Reshaping a nanobody against an HPr domain-containing protein

How does a binder grip a surface where several residues have no side chain to hold? This site on an HPr domain-containing protein from Hungatella hathewayi mixes glycines, which offer only backbone, with nonpolar, polar and charged residues spread over strands, loops and a helix end. Every structure and outcome here is a computer prediction, with nothing measured in a laboratory.

Target sequence: MMEREVICGLPAGIHARTAVELYCLAKKYSGTMTLEHEGVCSNLLSMLDIMRLNVACGDKVRLAIQSPEETMAMEAIVNYIQGGQL

Starting nanobody: QVQLVESGGGLVQAGGSLRLSCAASGSTSSFVVSGWYRQAPGKQRELVATITSNGRTEYADSVKGRFTISRDNAKNTVYLQMNSLKPEDTAVYYCRHAGYSGGEPVDYWGQGTQVTVSS

Co-folded model of the target and the binder:
């Protein structure tokens, strides 16, 4: 399992369009992937969970990945949340 | 410890321009997002502009077309060019830096610089 604290660099934060993009990215990997913000823990394979996080640009989030692919998944998901494009 | 040092504020007539600067001392090499916020007396602090490490920008509707945020990576400095200033822009302007220092997340704010726009 890998865990990392990540700064959100998405200009509009994580909601609507960015939530869909994050969900689609996470679906490429197997295992358990969660994102936590202010005590709210979200399953990245659940669109409803992601949309409830209320993450703004500049906010700190905690990403946890338990997967045979966790190194690749962590790199891809961290890069996206920090403001990368898919 | 990183310090954010704002400069460039002052008194200006409506229609004038100012350029705010925010220098990060203590060597932060890894901005994720930098921004400018402002607070007028009796009001809540509001976002003015942000710029991400890959150069993407976001502006408050009230300043679009008049303000421009930019970054000089060599100087670790973020700028806010404010054109066509209005009395409504009068506020204390705060610089923000969110990123990493030594691999740890950090979220720093400057102490603020006063901008006063007279009619």
């Amino acid at each position: 399992m890998m865990e990392r604290e990540v700064i959100c660099g998405l200009p509009a934060g994580i909601h609507a369009r960015t939530a869909v993009e994050l969900y689609c990215l996470a679906k490429k990997y197997s295992g358990t992937m969660t994102l936590e913000h202010e005590g709210v823990c979200s399953n990245l394979l659940s669109m409803l969970d992601i949309m409830r996080l209320n993450v703004a640009c500049g906010d700190k989030v905690r990403l946890a990945i338990q997967s045979p692919e966790e190194t690749m998944a962590m790199e891809a998901i961290v890069n996206y949340i920090q403001g990368g494009q898919l | 410890q990183v310090q954010l040092v704002e400069s460039g504020g002052g008194l200006v007539q409506a229609g004038g321009s100012l350029r705010l600067s925010c220098a990060a001392s203590g060597s932060t090499s890894s901005f994720v997002v930098s921004g400018w916020y402002r607070q007028a007396p009796g009001k809540q602090r509001e976002l003015v502009a942000t710029i991400t490490s890959n150069g993407r920008t976001e502006y408050a509707d009230s300043v679009k077309g008049r303000f421009t945020i930019s970054r000089d990576n060599a100087k670790n400095t973020v700028y806010l060019q404010m054109n066509s200033l209005k009395p409504e822009d009068t506020a204390v302007y705060y610089c923000r830096h969110a990123g990493y220092s030594g691999g740890e997340p950090v979220d720093y704010w400057g102490q603020g610089t006063q901008v006063t726009v007279s009619s």

Residues are numbered sequentially along each chain, not by an antibody scheme. All substitutions are in the nanobody, and each mutant is compared with the parent sequence, the best design up to that point.

What happens with threonine in place of Asn54 and asparagine in place of Glu58 in the CDR2 loop, plus leucine in place of Ala98 in CDR3? The mutant ranks lower. In the parent, Asn54 hydrogen-bonds to the backbone of target Gly83, while Glu58 and Ala98 only graze the target. The mutant cannot be placed reliably, so its contacts are unknown and no single substitution can be blamed.

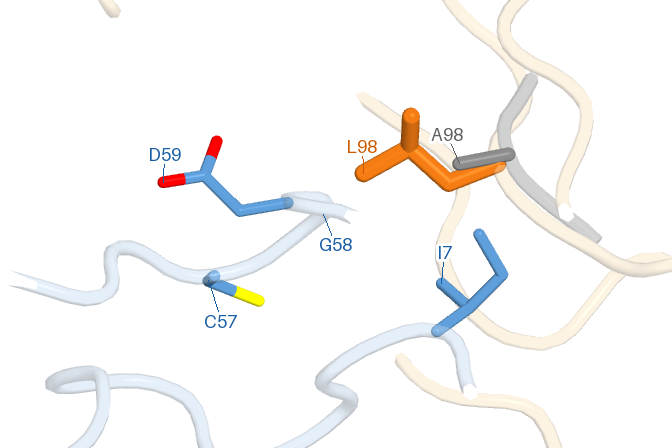
Leucine (orange) in place of Ala98 (gray) is overlaid on the parent's pose beside target Ile7, Cys57, Gly58 and Asp59 (blue). In every panel, a dashed line is a polar contact in that particular model; only those that persist from model to model count as bonds in the text.

What about isoleucine in place of Thr52 and tyrosine in place of Arg56 in CDR2, with glutamate in place of Gly99 in CDR3? This is predicted to weaken binding. Thr52 and Arg56 both rest against target Pro11, and Arg56 also hydrogen-bonds to the target's Gly83 backbone. No dependable complex emerges for the mutant, perhaps because the new side chains fit poorly around that proline.

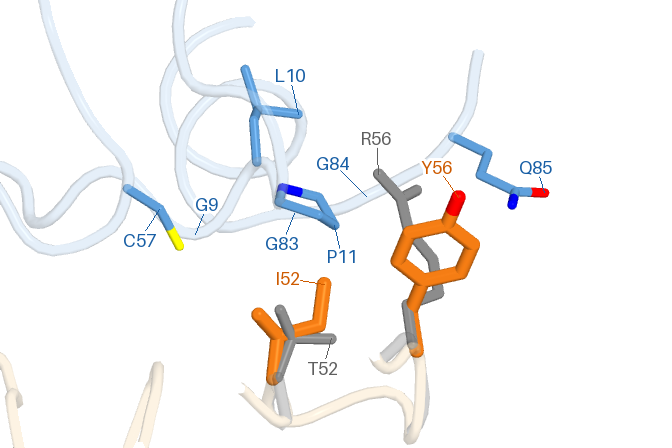
Isoleucine in place of Thr52 and tyrosine in place of Arg56 are overlaid on the parent's pose near target Gly9, Pro11 and Gly83.

How does tyrosine in place of Arg56 fare alongside methionine in place of Ser34 in CDR1 and lysine in place of Ser53 in CDR2? The mutant is expected to be a weaker binder. Neither serine has a lasting target contact, and the new binding geometry is uncertain. Tyrosine, shared with the previous mutant, is a suspect but is not tested alone.

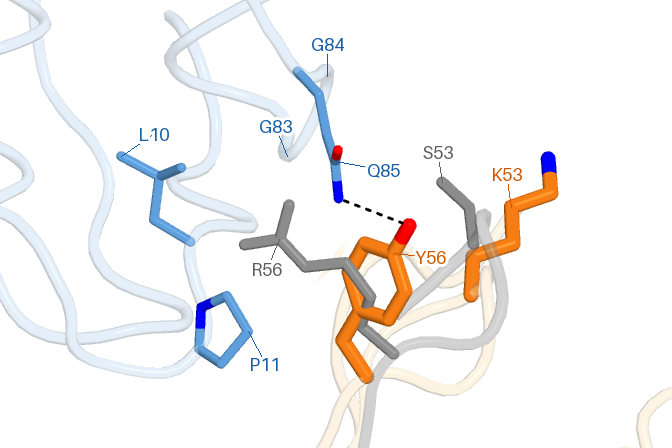
Tyrosine in place of Arg56 and lysine in place of Ser53 appear with target Pro11, Gly83 and Gln85.

What follows from asparagine in place of Thr52, isoleucine in place of Ser53 and serine in place of Glu58, all in CDR2? The mutant ranks far higher and becomes the parent sequence. Where Thr52 leans on target Pro11, Asn52 lies against target Gly9 and hydrogen-bonds to its backbone. Ser58 meets Pro11 more closely than glutamate does, and Ile53 brushes target Gln82. Meanwhile, binder Arg56 loses its hydrogen bond and binder Pro105 its contact with target Ile7. An amide suits the accessible backbone of a glycine, which may explain the gain, but the three substitutions share the credit.

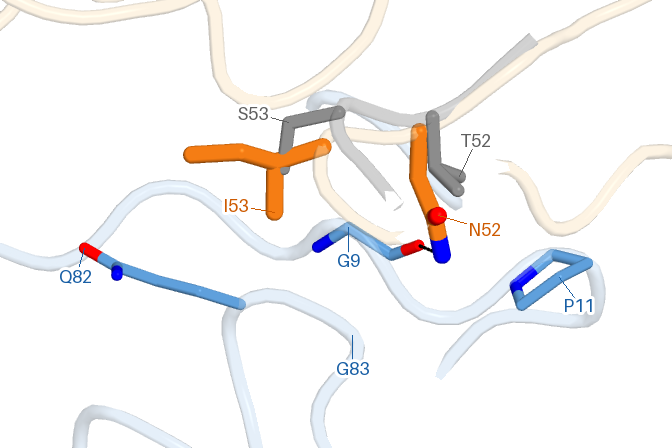
Asparagine in place of Thr52 and isoleucine in place of Ser53 appear with target Gly9, Pro11, Gln82 and Gly83.

What is the effect of threonine in place of Val32 in CDR1, lysine in place of Arg56 and threonine in place of Tyr100 in CDR3? Binding is predicted to weaken greatly. In the parent, Val32 and Tyr100 both press against target Ile7 and Gln82, and Tyr100 hydrogen-bonds to the Ile7 backbone and to Gln82. Arg56 covers target Pro11. The mutant has no trustworthy placement; small, polar threonines plausibly cover the nonpolar Ile7 poorly.

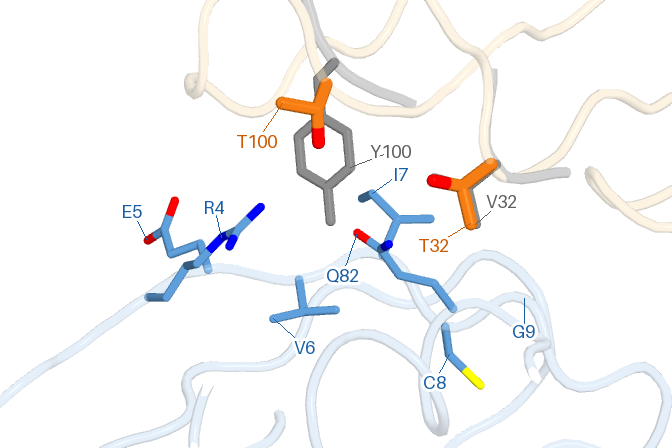
Threonines in place of Val32 and Tyr100 appear with target Val6, Ile7 and Gln82.

What comes of histidine in place of Ile53 with isoleucine in place of Ala98? The ranking is about the same, and the parent stays. His53 turns a glancing contact with target Gln82 into a backbone hydrogen bond, and Ile98 fits against target Ile7 and Gly58, which alanine hardly reaches. Binder Arg96 stops resting on Gly58, possibly offsetting these additions.

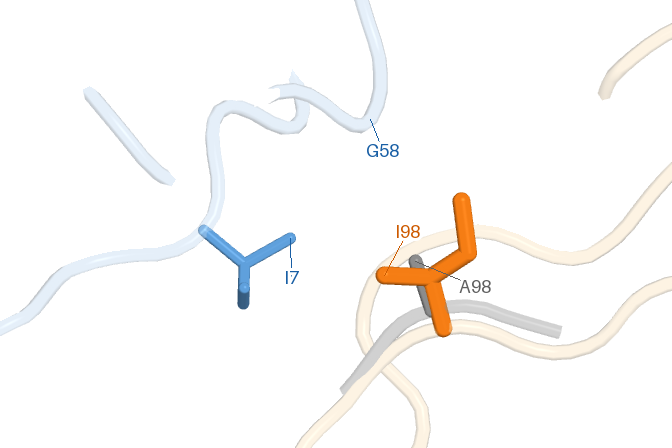
Isoleucine in place of Ala98 appears with target Ile7 and Gly58.

What does leucine in place of Arg96, at the base of CDR3, do alone? The mutant is expected to be a far weaker binder. Arginine lies against target Gly58 and hydrogen-bonds to its backbone, whereas the leucine mutant finds no reliable position. The long, charged side chain appears to matter, though whether through these contacts or by supporting the loop is unclear.

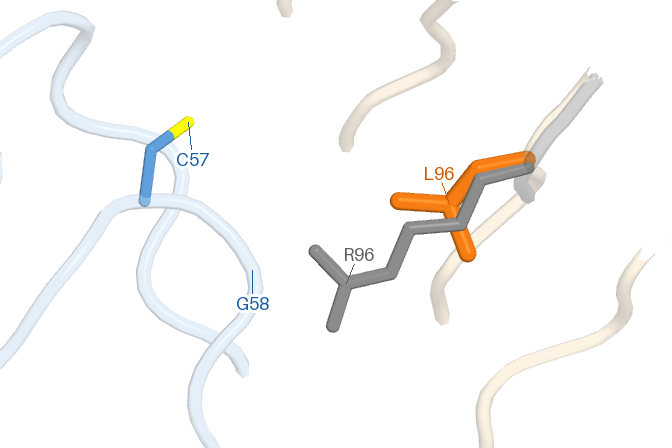
Leucine in place of Arg96 is overlaid on the parent's pose beside target Cys57 and Gly58.

And leucine in place of Arg56? This is predicted to strengthen binding and is carried forward. Both side chains sit against target Pro11, but with leucine, binder Asn52 gains a hydrogen bond to the target's Gly83 backbone. Arginine has already lost its own hydrogen bond here, so a compact hydrocarbon is probably a better partner for the nonpolar proline ring.

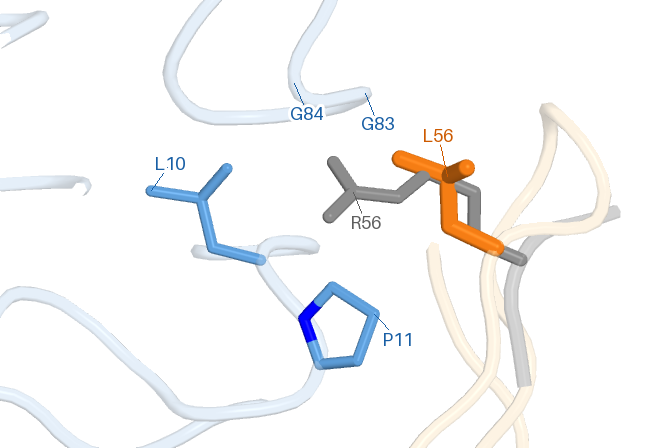
Leucine in place of Arg56 appears with target Leu10, Pro11, Gly83 and Gly84.

How does arginine in place of Tyr100 compare? It ranks far lower. Tyrosine lies along target Val6, Ile7 and Gln82, with hydrogen bonds to the Ile7 backbone and Gln82. The mutant docks differently, its arginine only skimming target Pro11 and Ala12. This suggests that a flexible, charged side chain cannot replace the ring's combination of flat surface and polar tip.

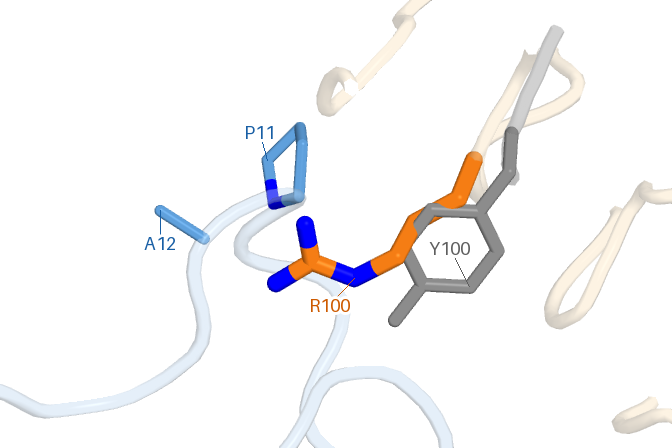
Arginine in place of Tyr100 appears near target Pro11 and Ala12, with the parent overlaid on the mutant's pose.

What does leucine in place of Ala98 do by itself? Predicted binding is essentially unchanged, so the parent stays. Leucine makes fuller contact with target Ile7 and Gly58, but binder Thr50 leaves target Cys57, and binder Arg96 loses its hydrogen bonds to the Cys57 and Gly58 backbone. The trade seems even, which also suggests that Arg96 contributes more than those bonds.

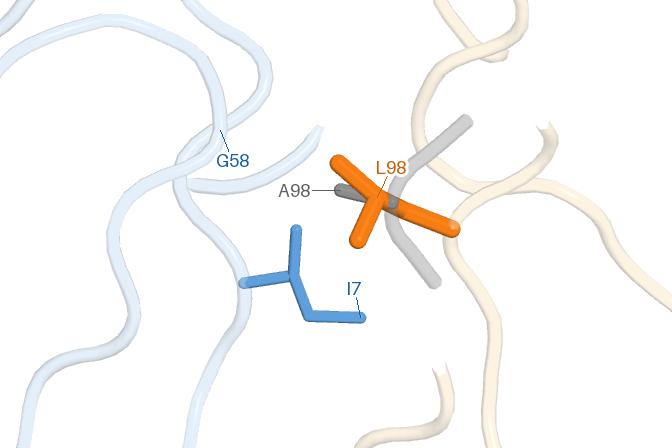
Leucine in place of Ala98 appears with target Ile7 and Gly58.

What if CDR2 takes threonine in place of Asn52, tyrosine in place of Leu56 and methionine in place of Ser58? A much weaker binder is expected. The parent's Asn52 bridges the backbones of target Gly9 and Gly83, while Leu56 and Ser58 touch target Pro11. The mutant's arrangement is unresolved, but losing the amide and crowding the proline are both plausible causes.

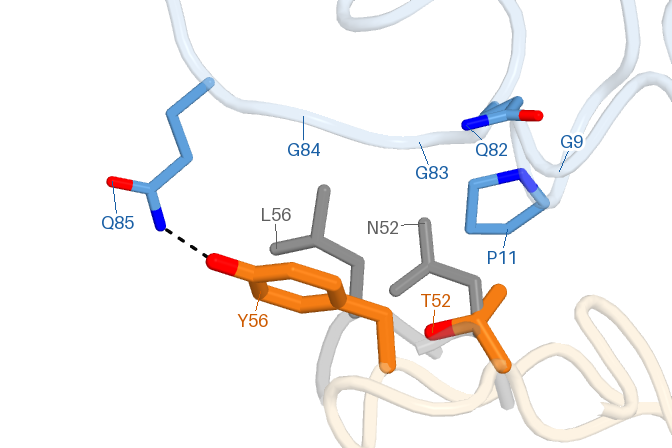
Threonine in place of Asn52 and tyrosine in place of Leu56 appear with target Gly9, Pro11 and Gly83.

Where do alanine in place of Ile53 and serine in place of Gly99 leave the design? It ranks level with the parent, and neither is kept. Ala53 gives up faint contacts with target Gln82 and Gly83, and Ser99, like glycine, just grazes target Ile7. Among other shifts, binder Asp107 gains a salt bridge to target Lys60, while binder Asn52 and Arg96 lose hydrogen bonds to target Gly83 and Cys57, respectively. The changes apparently cancel.

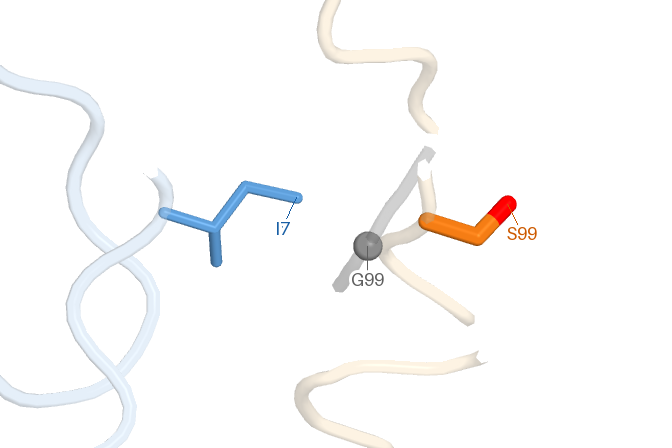
Serine in place of Gly99 appears with target Ile7.

What results from leucine in place of Asn52 alone? It is predicted to weaken binding sharply, leaving no credible complex. Leucine resembles asparagine in size and branching, but its side chain cannot hydrogen-bond to target Gly9 or Gly83. The likely lesson is that this stretch of backbone needs a polar partner.

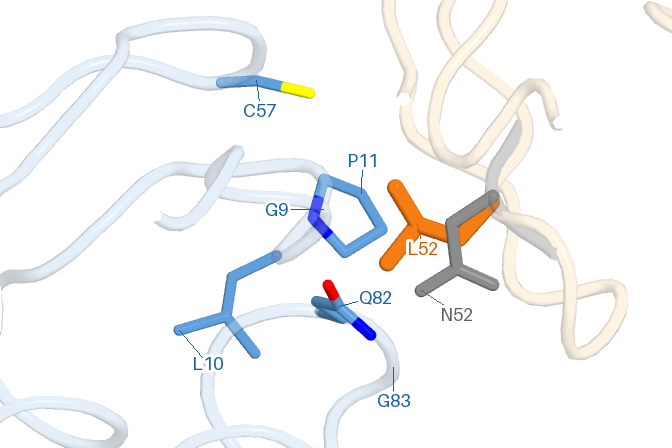
Leucine in place of Asn52 is overlaid on the parent's pose near target Gly9, Pro11 and Gly83.

How does arginine in place of Pro105 in CDR3 fare? The mutant ranks far lower. Proline contacts target Glu5, Ile7 and Lys60, and arginine keeps the latter two. Binder Glu104 also moves away from the like-charged Glu5, which ought to help, so the contacts explain the drop poorly. A less rigid loop, or a positive charge beside Lys60, may be responsible.

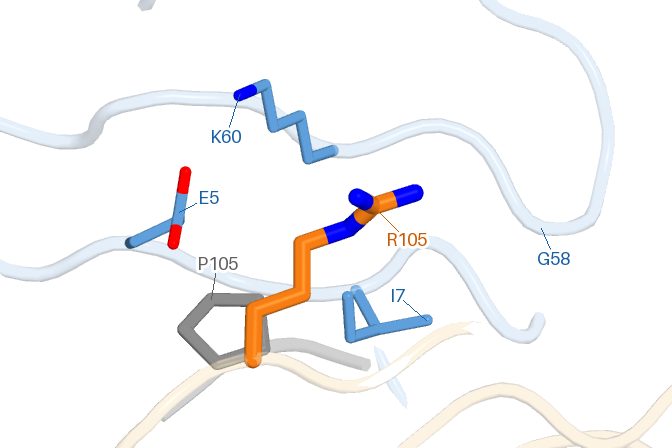
Arginine in place of Pro105 appears with target Glu5, Ile7, Gly58 and Lys60.

What happens when glycine in place of Asn54 accompanies leucine in place of Ala98? The mutant is expected to be a stronger binder and becomes the parent sequence. Leu98 again settles against target Ile7 and Gly58. Gly54 gives up asparagine's hydrogen bond to target Gly83 and only brushes Gly83 and Gln85. Binder Asn52 exchanges its Gly83 hydrogen bond for close packing and binder Ile53 closes on target Gln82, while binder Thr50 and Ser58 lose contacts. Since Leu98 alone is neutral in the same parent, glycine seems to make the difference, perhaps by letting CDR2 sit closer, though it may need the leucine too.

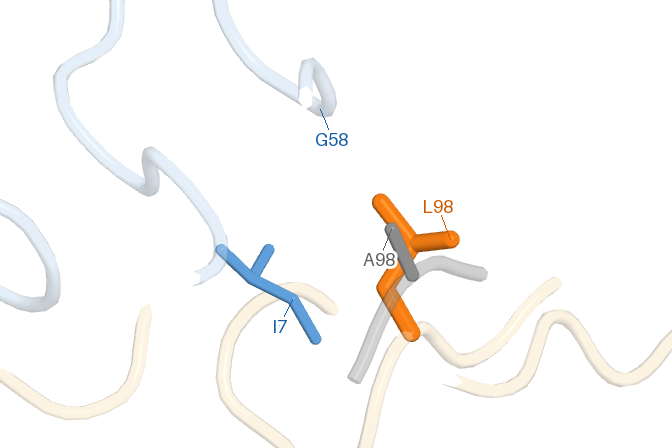
Leucine in place of Ala98 is drawn beside target Ile7 and Gly58.

What about isoleucine in place of Val32, histidine in place of Leu56 and tyrosine in place of Gly99? This mutant ranks far lower. Ile32 keeps valine's contacts with target Ile7 and Gln82, and Tyr99, for all its bulk, still only grazes Ile7. His56 scarcely reaches target Pro11. Binder Asn52 and Ile53 loosen from target Gly83 and Gln82, although binder Ser58 and Tyr100 gain contact with Pro11 and Gln82. A poorer CDR2 fit is a reasonable inference, but no substitution is isolated.

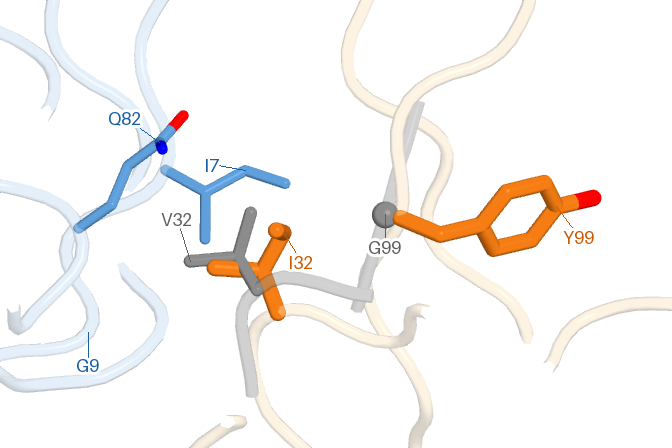
Isoleucine in place of Val32 and tyrosine in place of Gly99 appear with target Ile7, Gly9 and Gln82.

The best design overall carries Asn52, Ile53, Gly54, Leu56, Ser58 and Leu98. Its interface is modelled with confidence, and it is expected to be a far stronger binder than the starting nanobody.

Final sequence: QVQLVESGGGLVQAGGSLRLSCAASGSTSSFVVSGWYRQAPGKQRELVATINIGGLTSYADSVKGRFTISRDNAKNTVYLQMNSLKPEDTAVYYCRHLGYSGGEPVDYWGQGTQVTVSS

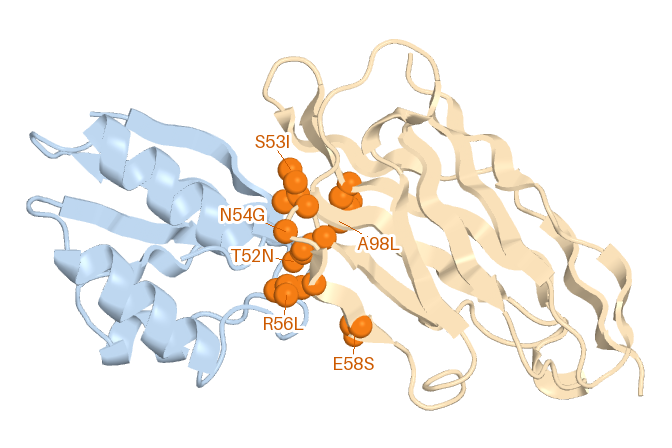
The final complex shows the target in pale blue and the nanobody in pale orange, with side chains that differ from the start as orange spheres.

The predictions favor a binder that surrounds target Ile7 with nonpolar surface, here from Val32, Leu98, Tyr100 and Pro105, while binder Val33 meets target Gly9 and Cys57. In CDR3 they favor the hydrogen-bonding aromatic Tyr100 and the rigid Pro105, and keeping Arg96 is prudent even though its direct contacts fade. Position 98 accepts either small or larger nonpolar side chains. In CDR2 they favor an amide at 52 for the target's Gly9 backbone, leucine at 56 for target Pro11 and, at least alongside Leu98, glycine at 54, while position 53 is more forgiving. They argue against leucine at 52 or 96 and arginine at 100 or 105. Aromatic side chains at 56 also look unfavorable, though that evidence comes only from combined substitutions.